# Mutational analysis of a nanobody against a Helicobacter YlxR domain-containing protein

Target, a YlxR domain-containing protein from Helicobacter: MSKVTRYYATKSVRMCVACRQRDLQKNLIRFKVLESALQLYDGSGRSFYVCYMCLPQRKTQQIIKRIVKKAENLQEQIEEIAQICQK

Starting nanobody (VHH), numbered sequentially along the chain: EVQLVESGGGLVQPGGSLTLSCAASGSISSLYLVAWYRQAPGKKRELVAGILKNGYTSYMDSVKGRFTISRDNAKNSVYLQMNSLRAEDTAVYYCTANKRAVITSDDDTYWGQGTLVTVSS

This is the structural model for those sequences.
């Protein structure tokens, strides 16, 4: 494994807020947090990561609700983002 | 409605291998996530491995490198290849499926009956 490849792999490791496991960024959904909404991360602003396997769990959705707080239709936003990421 | 039926559990020696199968009665390719959970007596249920609609796979740390999840859409089945088995892998293994990412009702999640895996010398 080249030093460059190992370096980029290390730099792109992030933690799922739900299960606290680390994974490659490409294996995680990155959500952008707006004041009262979620969207797919677009390159700037506050964000957090969730692994795809944790997303259906009730505790994960409760964690997301605490992060975004006043969002209406949060479940629909999460579903839409997750479907986009799986295309 | 999707029904899931697990098979392939049994008794195996440490270091051995076993393949679990999960056959679905409905289309498995449209499901958001198909996953294996396991539960040992007296322990809480834990997520072992999953395969997403787009084919991405993920594993809990303790099974990485030893277990492989795969999907065969033609046979409407998901498999868990378990190698280098250890005593701590002893559990009832459940196949589960989530038809969507956000679970709003019990109808969004399907569970199999479970298949027992015992790793013992």
């Amino acid at each position: 494994m080249s030093k460059v490849t190992r370096y980029y792999a290390t730099k792109s490791v992030r933690m799922c807020v739900a299960c606290r496991q680390r994974d490659l960024q490409k294996n995680l959904i990155r959500f952008k947090v707006l004041e009262s909404a979620l969207q797919l991360y677009d390159g700037s602003g506050r964000s957090f990561y969730v692994c795809y396997m944790c997303l259906p769990q009730r505790k994960t959705q409760q964690i997301i609700k605490r992060i975004v707080k006043k969002a209406e239709n949060l479940q629909e936003q999460i579903e839409e983002i997750a479907q986009i990421c799986q295309k | 409605e999707v029904q899931l039926v697990e098979s392939g559990g049994g008794l195996v020696q440490p270091g051995g291998s076993l393949t679990l199968s999960c056959a679905a009665s409905g289309s498995i390719s449209s499901l958001y996530l198909v996953a294996w959970y396991r539960q040992a007596p007296g322990k809480k249920r834990e997520l072992v491995a999953g395969i997403l609609k787009n084919g991405y796979t993920s594993y809990m740390d303790s099974v990485k490198g030893r277990f492989t999840i795969s999907r065969d859409n033609a046979k409407n089945s998901v498999y868990l290849q378990m190698n280098s088995l250890r005593a701590e892998d002893t559990a009832v293994y459940y196949c589960t499926a989530n038809k969507r990412a956000v679970i709003t009702s019990d109808d969004d999640t399907y569970w199999g009956q479970g298949t027992l895996v015992t790793v013992s010398s």

None of these binders has been made or tested; all structures and binding effects are predictions.

## 1. K53->T

The K53->T variant is predicted to bind the target about as well as the starting design. In CDR2, K53 hydrogen-bonds to target Q86 through its backbone. Threonine also bonds to Q86, while neighbouring binder N54 loses its backbone bond to that residue. The long, charged side chain appears dispensable here, and the starting design is retained.

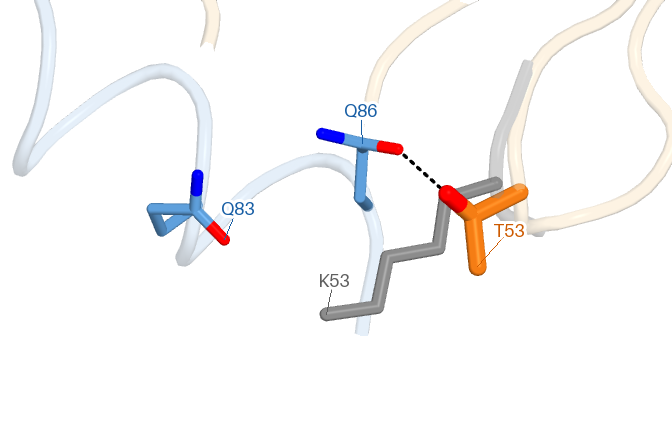
K53->T beside target Q83 and Q86, with the old side chain in gray, the new one in orange and target residues in blue. Each close-up shows one of several predicted models, with close polar atoms joined by dashes; the text counts only contacts that most of the models share.

## 2. N54->R

N54->R is predicted to be binding-neutral. Binder N54 rests against target Q86 and forms a backbone hydrogen bond with it. The longer arginine bonds instead to the backbone of target C85 and lies along C85, Q86 and K87. This wider contact brings no evident benefit, perhaps because the end of the target chain is mobile, and the mutation is not kept.

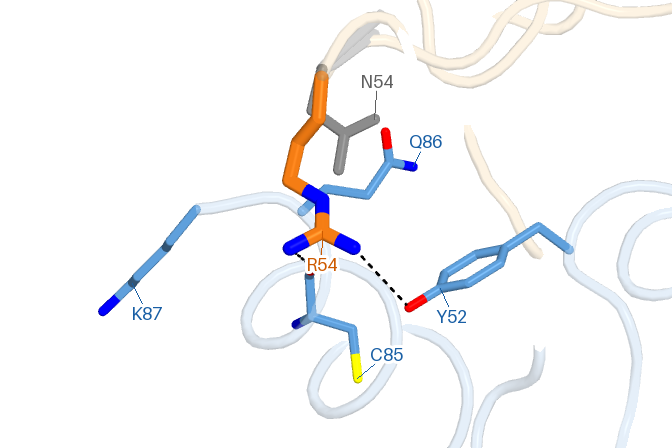
N54->R with target Y52, C85, Q86 and K87.

## 3. R100->K

Introduced into the starting binder, R100->K is a neutral change for computed binding. In CDR3, arginine only grazes target E79, whereas lysine packs against it, and binder Y32 gains contact with target Y52. Both side chains offer a positive charge to the glutamate, which may make them interchangeable in this background. R100 stays.

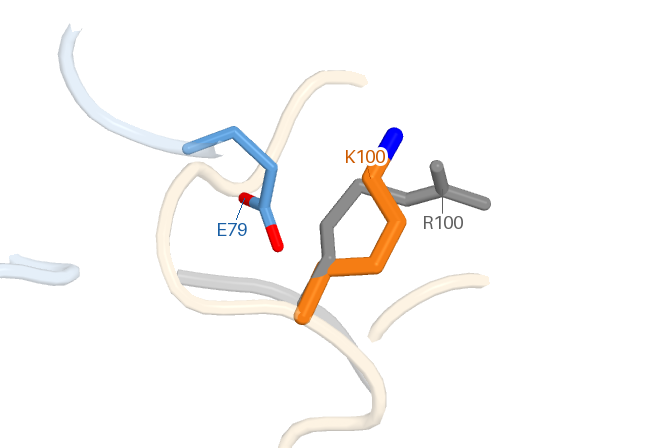
R100->K next to target E79.

## 4. S58->N

The S58->N variant is expected to bind more tightly than the starting design. Serine at this CDR2 position touches only target M53. Asparagine preserves that contact, adds target C51 and hydrogen-bonds to the backbones of target N27, Y52 and M53. Its longer side chain, both a donor and an acceptor, probably reaches main-chain groups that serine cannot.

Elsewhere, binder Y56 meets target Y52, binder D61 gains a backbone bond to target Q21, and binder N54 exchanges its bond to target Q86 for one to C85. This becomes the best design so far.

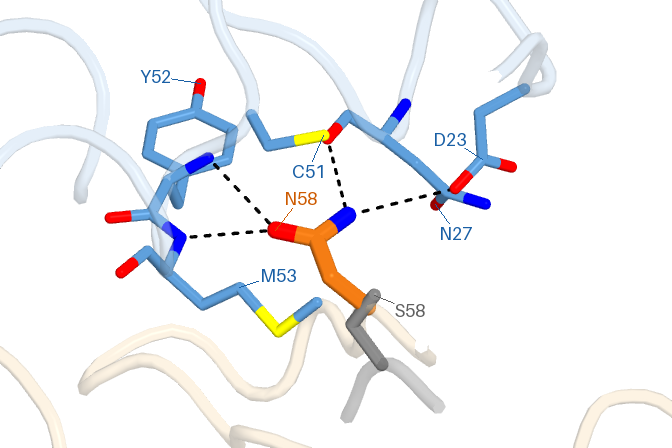
S58->N among target D23, N27, C51, Y52 and M53.

## 5. Y32->F + N58->Y

Y32->F + N58->Y is a predicted loss for binding. In CDR1, phenylalanine contacts target Y52, A82 and Q86 but lacks the tyrosine's hydrogen bond to the Y52 backbone. Tyrosine at binder position 58 keeps contact with target M53 and gives up the asparagine's bonds to the target backbone. Either loss of polar contact could be responsible, and neither mutation is carried forward.

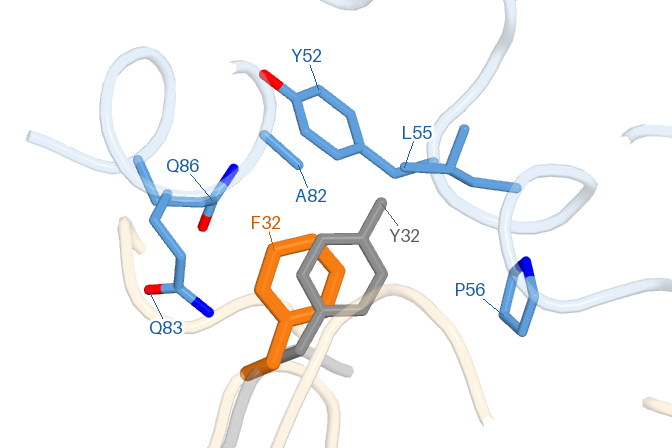
Y32->F with target Y52, L55, P56, A82, Q83 and Q86.

## 6. A101->F + I103->V

In this binder, A101->F + I103->V is a large setback for predicted binding. Before the change, CDR3 residue A101 sits against target L55 and bonds through its backbone to target E79, while binder I103 touches target P56. The variant cannot be placed reliably on the target. A phenyl ring may not fit where the alanine methyl sits, although the shorter side chain at 103 could also contribute.

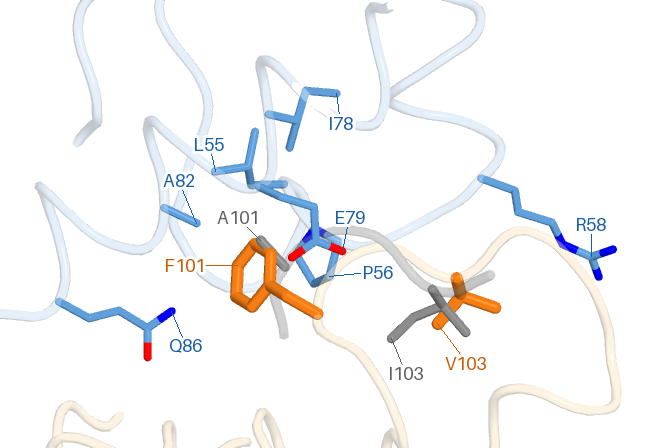
A101->F + I103->V with target L55, P56, R58, I78, E79, A82 and Q86.

## 7. N98->W

The N98->W variant is predicted to bind less tightly than the best design so far. At this CDR3 position, asparagine and tryptophan both lie against target P56. The much larger indole finds no additional partner, and the contacts do not explain the decline.

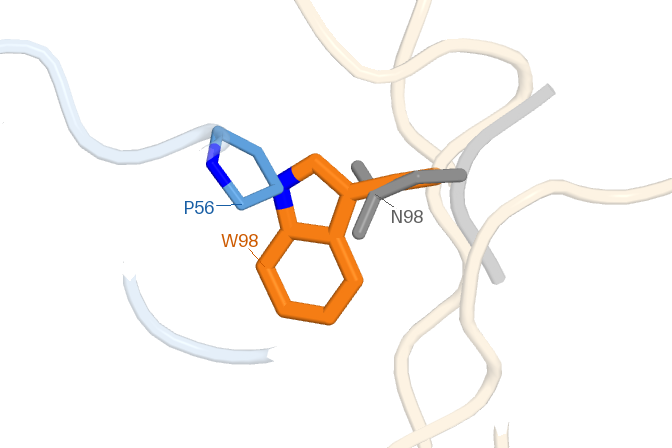
N98->W beside target P56.

## 8. N98->L

N98->L is a loss for modelled binding. Leucine maintains the contact with target P56, but binder N58 loses its bonds to the backbones of target N27 and Y52, and binder N54 its bond to target C85. A nonpolar side chain at 98 may shift the binder enough to disturb CDR2. N98 is retained.

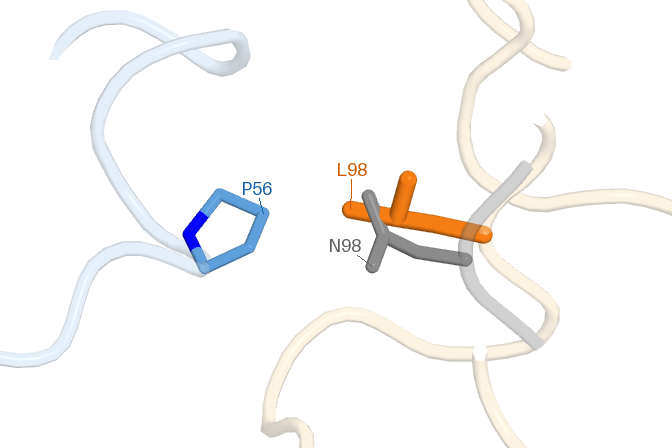
N98->L beside target P56.

## 9. Y59->I

Introduced into CDR2, Y59->I is a predicted setback for binding. Both side chains only brush target Q21 and M53. Binder M60 gains contacts with target C19, Q21 and M53, but binder Y56 leaves target Y52, and binder N54 and N58 lose their bonds to target C85 and N27, respectively. The beta-branched isoleucine may reposition this segment at a net cost, and it is not kept.

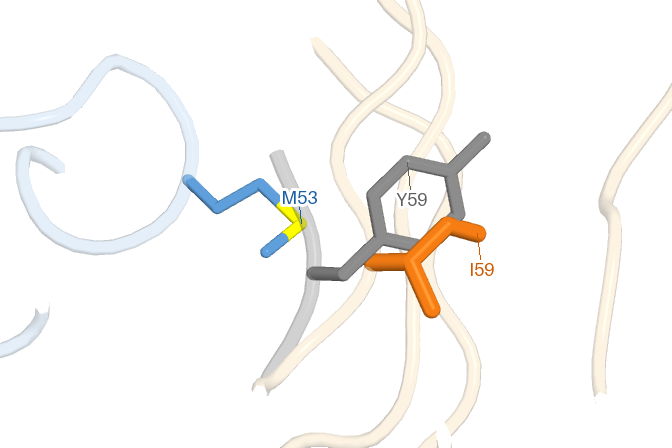
Y59->I near target M53.

## 10. T104->F

The T104->F variant is expected to bind more tightly than the best design so far. In CDR3, threonine scarcely reaches target Q75, whereas phenylalanine packs against it. The broad ring plausibly covers the methylene groups of this helical glutamine, since even polar residues offer some nonpolar surface.

Binder Y37 also gains a hydrogen bond to target Q57, binder Y56 a contact with target N27, and binder Y59 a backbone bond to target Q21. Binder N54 draws away from target C85 and Q86, and binder N58 loses its bond to N27. T104->F is carried forward with S58->N.

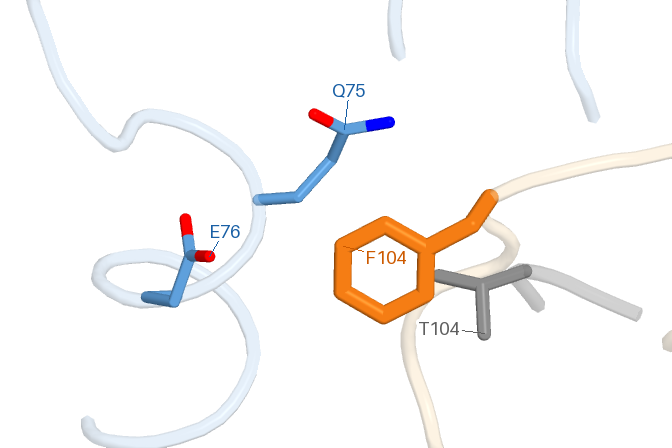
T104->F with target Q75 and E76.

## 11. A101->V + V102->I

A101->V + V102->I is a large predicted loss for binding. Binder A101 contacts target L55, binder V102 contacts target Q75 and E79, and both bond to E79 through their backbones. No dependable complex emerges for the variant. Backbone bonds require close approach, so even modest extra bulk may be too much, though the two mutations cannot be judged separately.

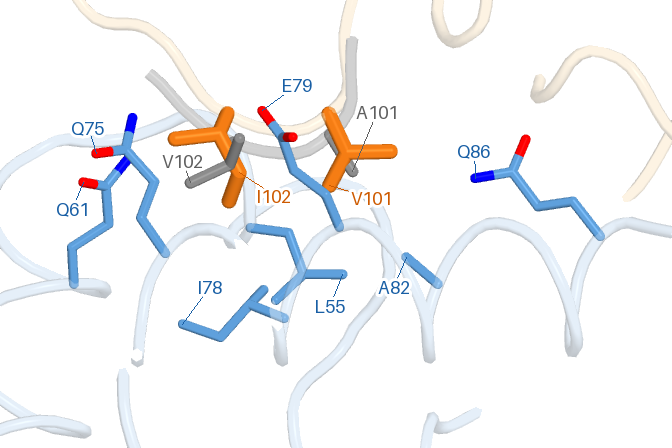
A101->V + V102->I with target L55, Q61, Q75, I78, E79, A82 and Q86.

## 12. Y59->L + T109->V

Introduced together, Y59->L + T109->V is an improvement for computed binding. Leucine preserves the backbone bond from position 59 to target Q21, while valine in CDR3 gives up the threonine's marginal contact with target P56. Binder M60 now packs against target Q21 and M53, and binder F104 extends to target E76. Binder L33 and I103 lose contact with target P56, and I103 also with target Q57.

The benefit appears indirect and cannot be assigned to either mutation. The M60 contacts alone are an insufficient explanation, because they also arise with Y59->I. Both mutations join the best design so far.

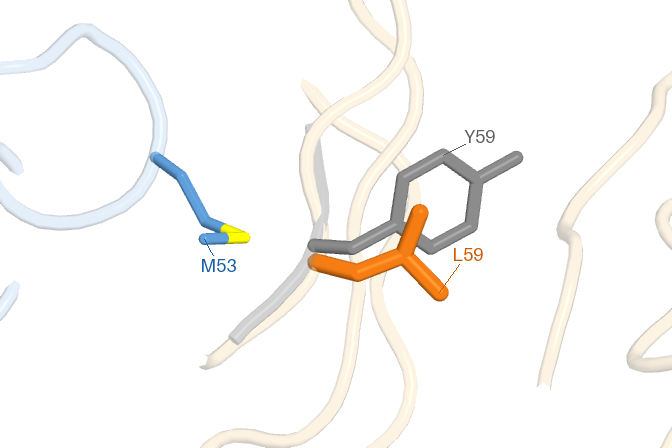
Y59->L near target M53.

## 13. A101->K + F104->Y

The A101->K + F104->Y variant is predicted to bind far less tightly than the best design so far. Beforehand, binder A101 lies against target L55 and binder F104 covers target Q75, E76 and E79; afterwards, the binding geometry is uncertain. A long, charged lysine beside the nonpolar L55 is a plausible cause, but an effect of the tyrosine hydroxyl cannot be excluded.

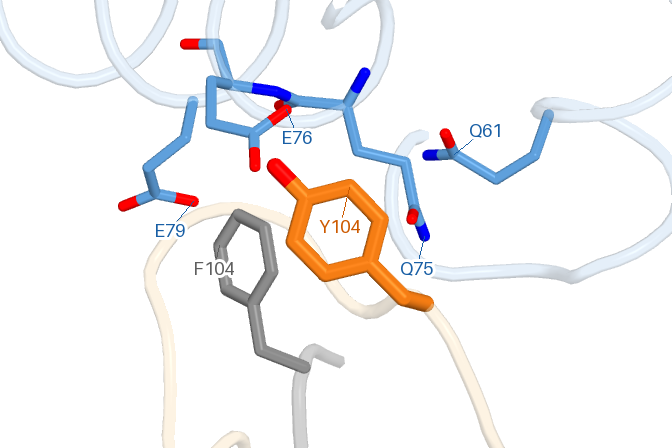
F104->Y with target Q61, Q75, E76 and E79, the variant superimposed on the earlier design's pose.

## 14. K53->Y + N54->T

K53->Y + N54->T is a large loss for modelled binding. By this stage, both CDR2 residues only skim target Q86, and their replacements make no stable target contact. Binder I103 regains target P56, but binder Y56 loses its hydrogen bond to target N27, and binder M60 and A101 part from target M53 and L55, respectively. These scattered losses suggest that a change in loop shape alters how the whole binder sits.

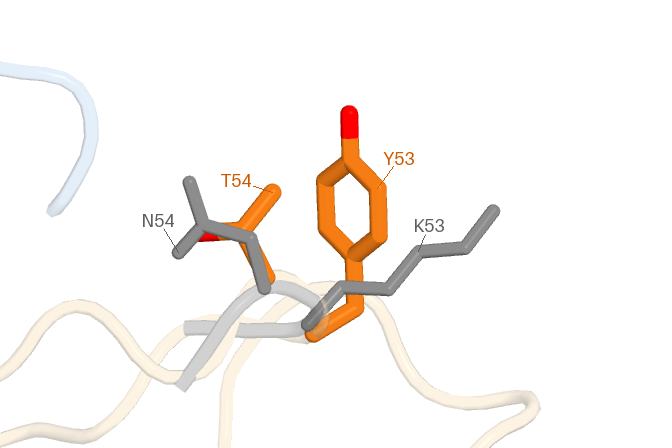
K53->Y + N54->T, with the earlier binder superimposed on the new pose and no target residue near enough to draw.

## 15. R100->K

In the current background, R100->K is a predicted setback for binding. Arginine now packs against target E79, as does the lysine replacing it, and binder I103 gains a backbone bond to target Q75. These contacts show no obvious cost. The mutation is neutral in variant 3, where arginine hardly reaches E79, so the guanidinium group may matter only once it sits closer. R100 stays.

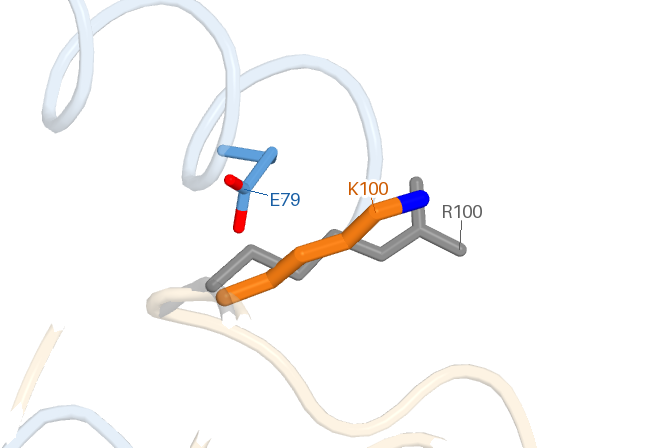
R100->K next to target E79.

## 16. L33->K + F104->H

The L33->K + F104->H variant is expected to bind much less tightly than the best design so far. Binder L33, in CDR1, makes a hydrophobic contact with target M53, and binder F104 lies on target Q75, E76 and E79. The variant has no trustworthy placement. Burying a charge beside the methionine, putting a smaller, more polar ring on the helix, or both, could account for the result.

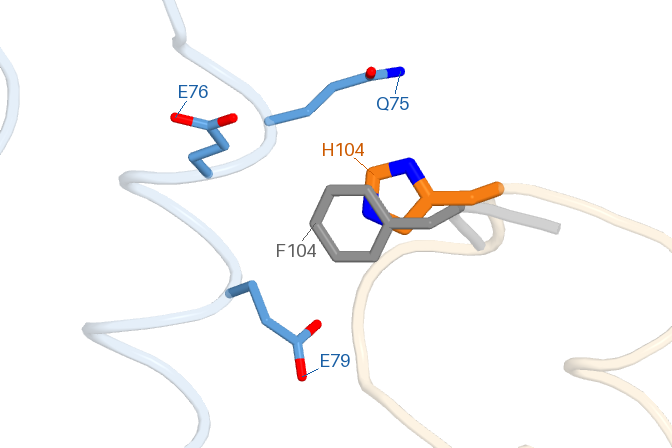
F104->H with target Q75, E76 and E79.

## 17. N98->W

N98->W is predicted to be binding-neutral in this background. Either side chain again contacts only target P56, leaving the difference from variant 7 unexplained. Tolerance of the indole seems to depend on the rest of the binder, and N98 is retained.

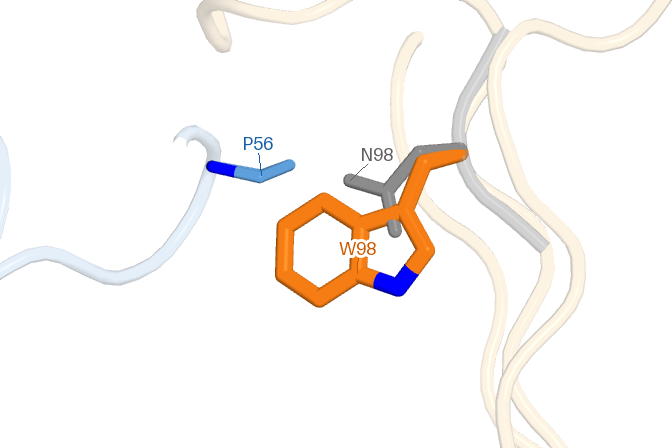
N98->W beside target P56.

## 18. R100->G

Introduced into this binder, R100->G is a large setback for predicted binding. The arginine's packing against target E79 all but disappears, although binder I103 gains a backbone bond to target Q75. Glycine removes a positive charge near the glutamate and may also loosen the loop that positions binder A101 and V102. The mutation is not kept.

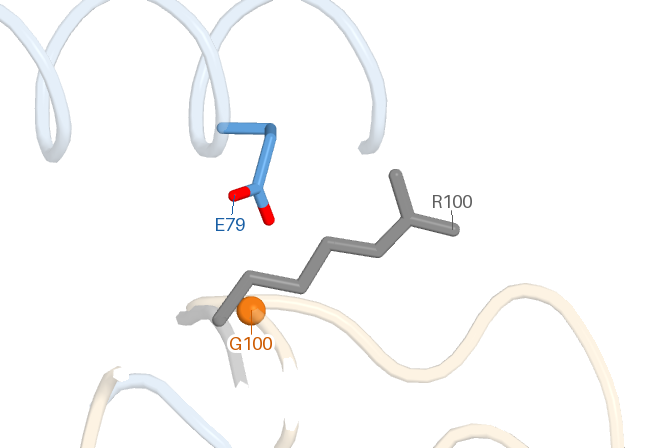
R100->G next to target E79.

## Final design

The best design overall is variant 12, carrying S58->N + Y59->L + T104->F + T109->V. It is predicted to bind far better than the starting nanobody, and its interface is modelled with confidence.

Final sequence: EVQLVESGGGLVQPGGSLTLSCAASGSISSLYLVAWYRQAPGKKRELVAGILKNGYTNLMDSVKGRFTISRDNAKNSVYLQMNSLRAEDTAVYYCTANKRAVIFSDDDVYWGQGTLVTVSS

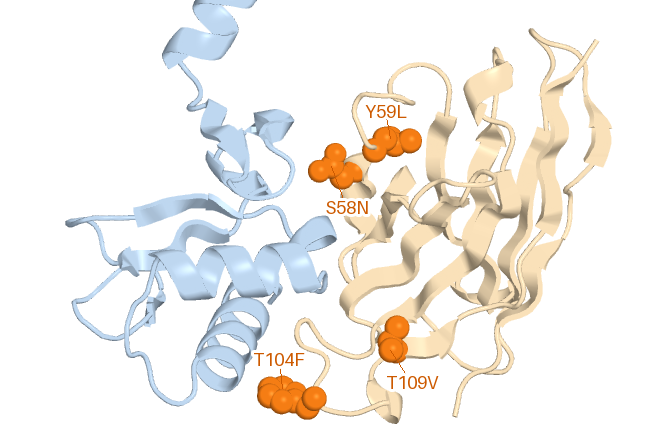
The final complex, with the target in pale blue, the binder in pale orange and side chains that differ from the start as orange spheres.

## What the target wants from a binder

The predictions favor a CDR3 fitted closely to the target helix bearing Q75 to E79. Binder A101 and V102 supply compact nonpolar side chains and backbone bonds to target E79. Arginine is preferred over lysine, and strongly over glycine, at binder position 100 in the final background, and phenylalanine over threonine at 104.

Around target M53, the favored design places hydrophobic binder residues L33, L47 and M60, together with N58. Asparagine outperforms serine there, although its initial hydrogen bonds do not persist in the final model. Binder Y32 and L52 cover target Y52, with Y32 also bonding to its backbone. Binder Y56 hydrogen-bonds to target D23 and N27, and binder L59 and D61 to target Q21. Leucine at 59 is supported only in combination with V109.

The predictions argue against glycine at binder position 100 and isoleucine at 59, and show no benefit from leucine or tryptophan at 98. On the evidence of paired mutations only, they also disfavor enlarging A101, placing a charge at 33, replacing Y32 and N58 together at the expense of their hydrogen bonds, and exchanging K53 and N54 for tyrosine and threonine, even though that turn makes little direct contact with the target.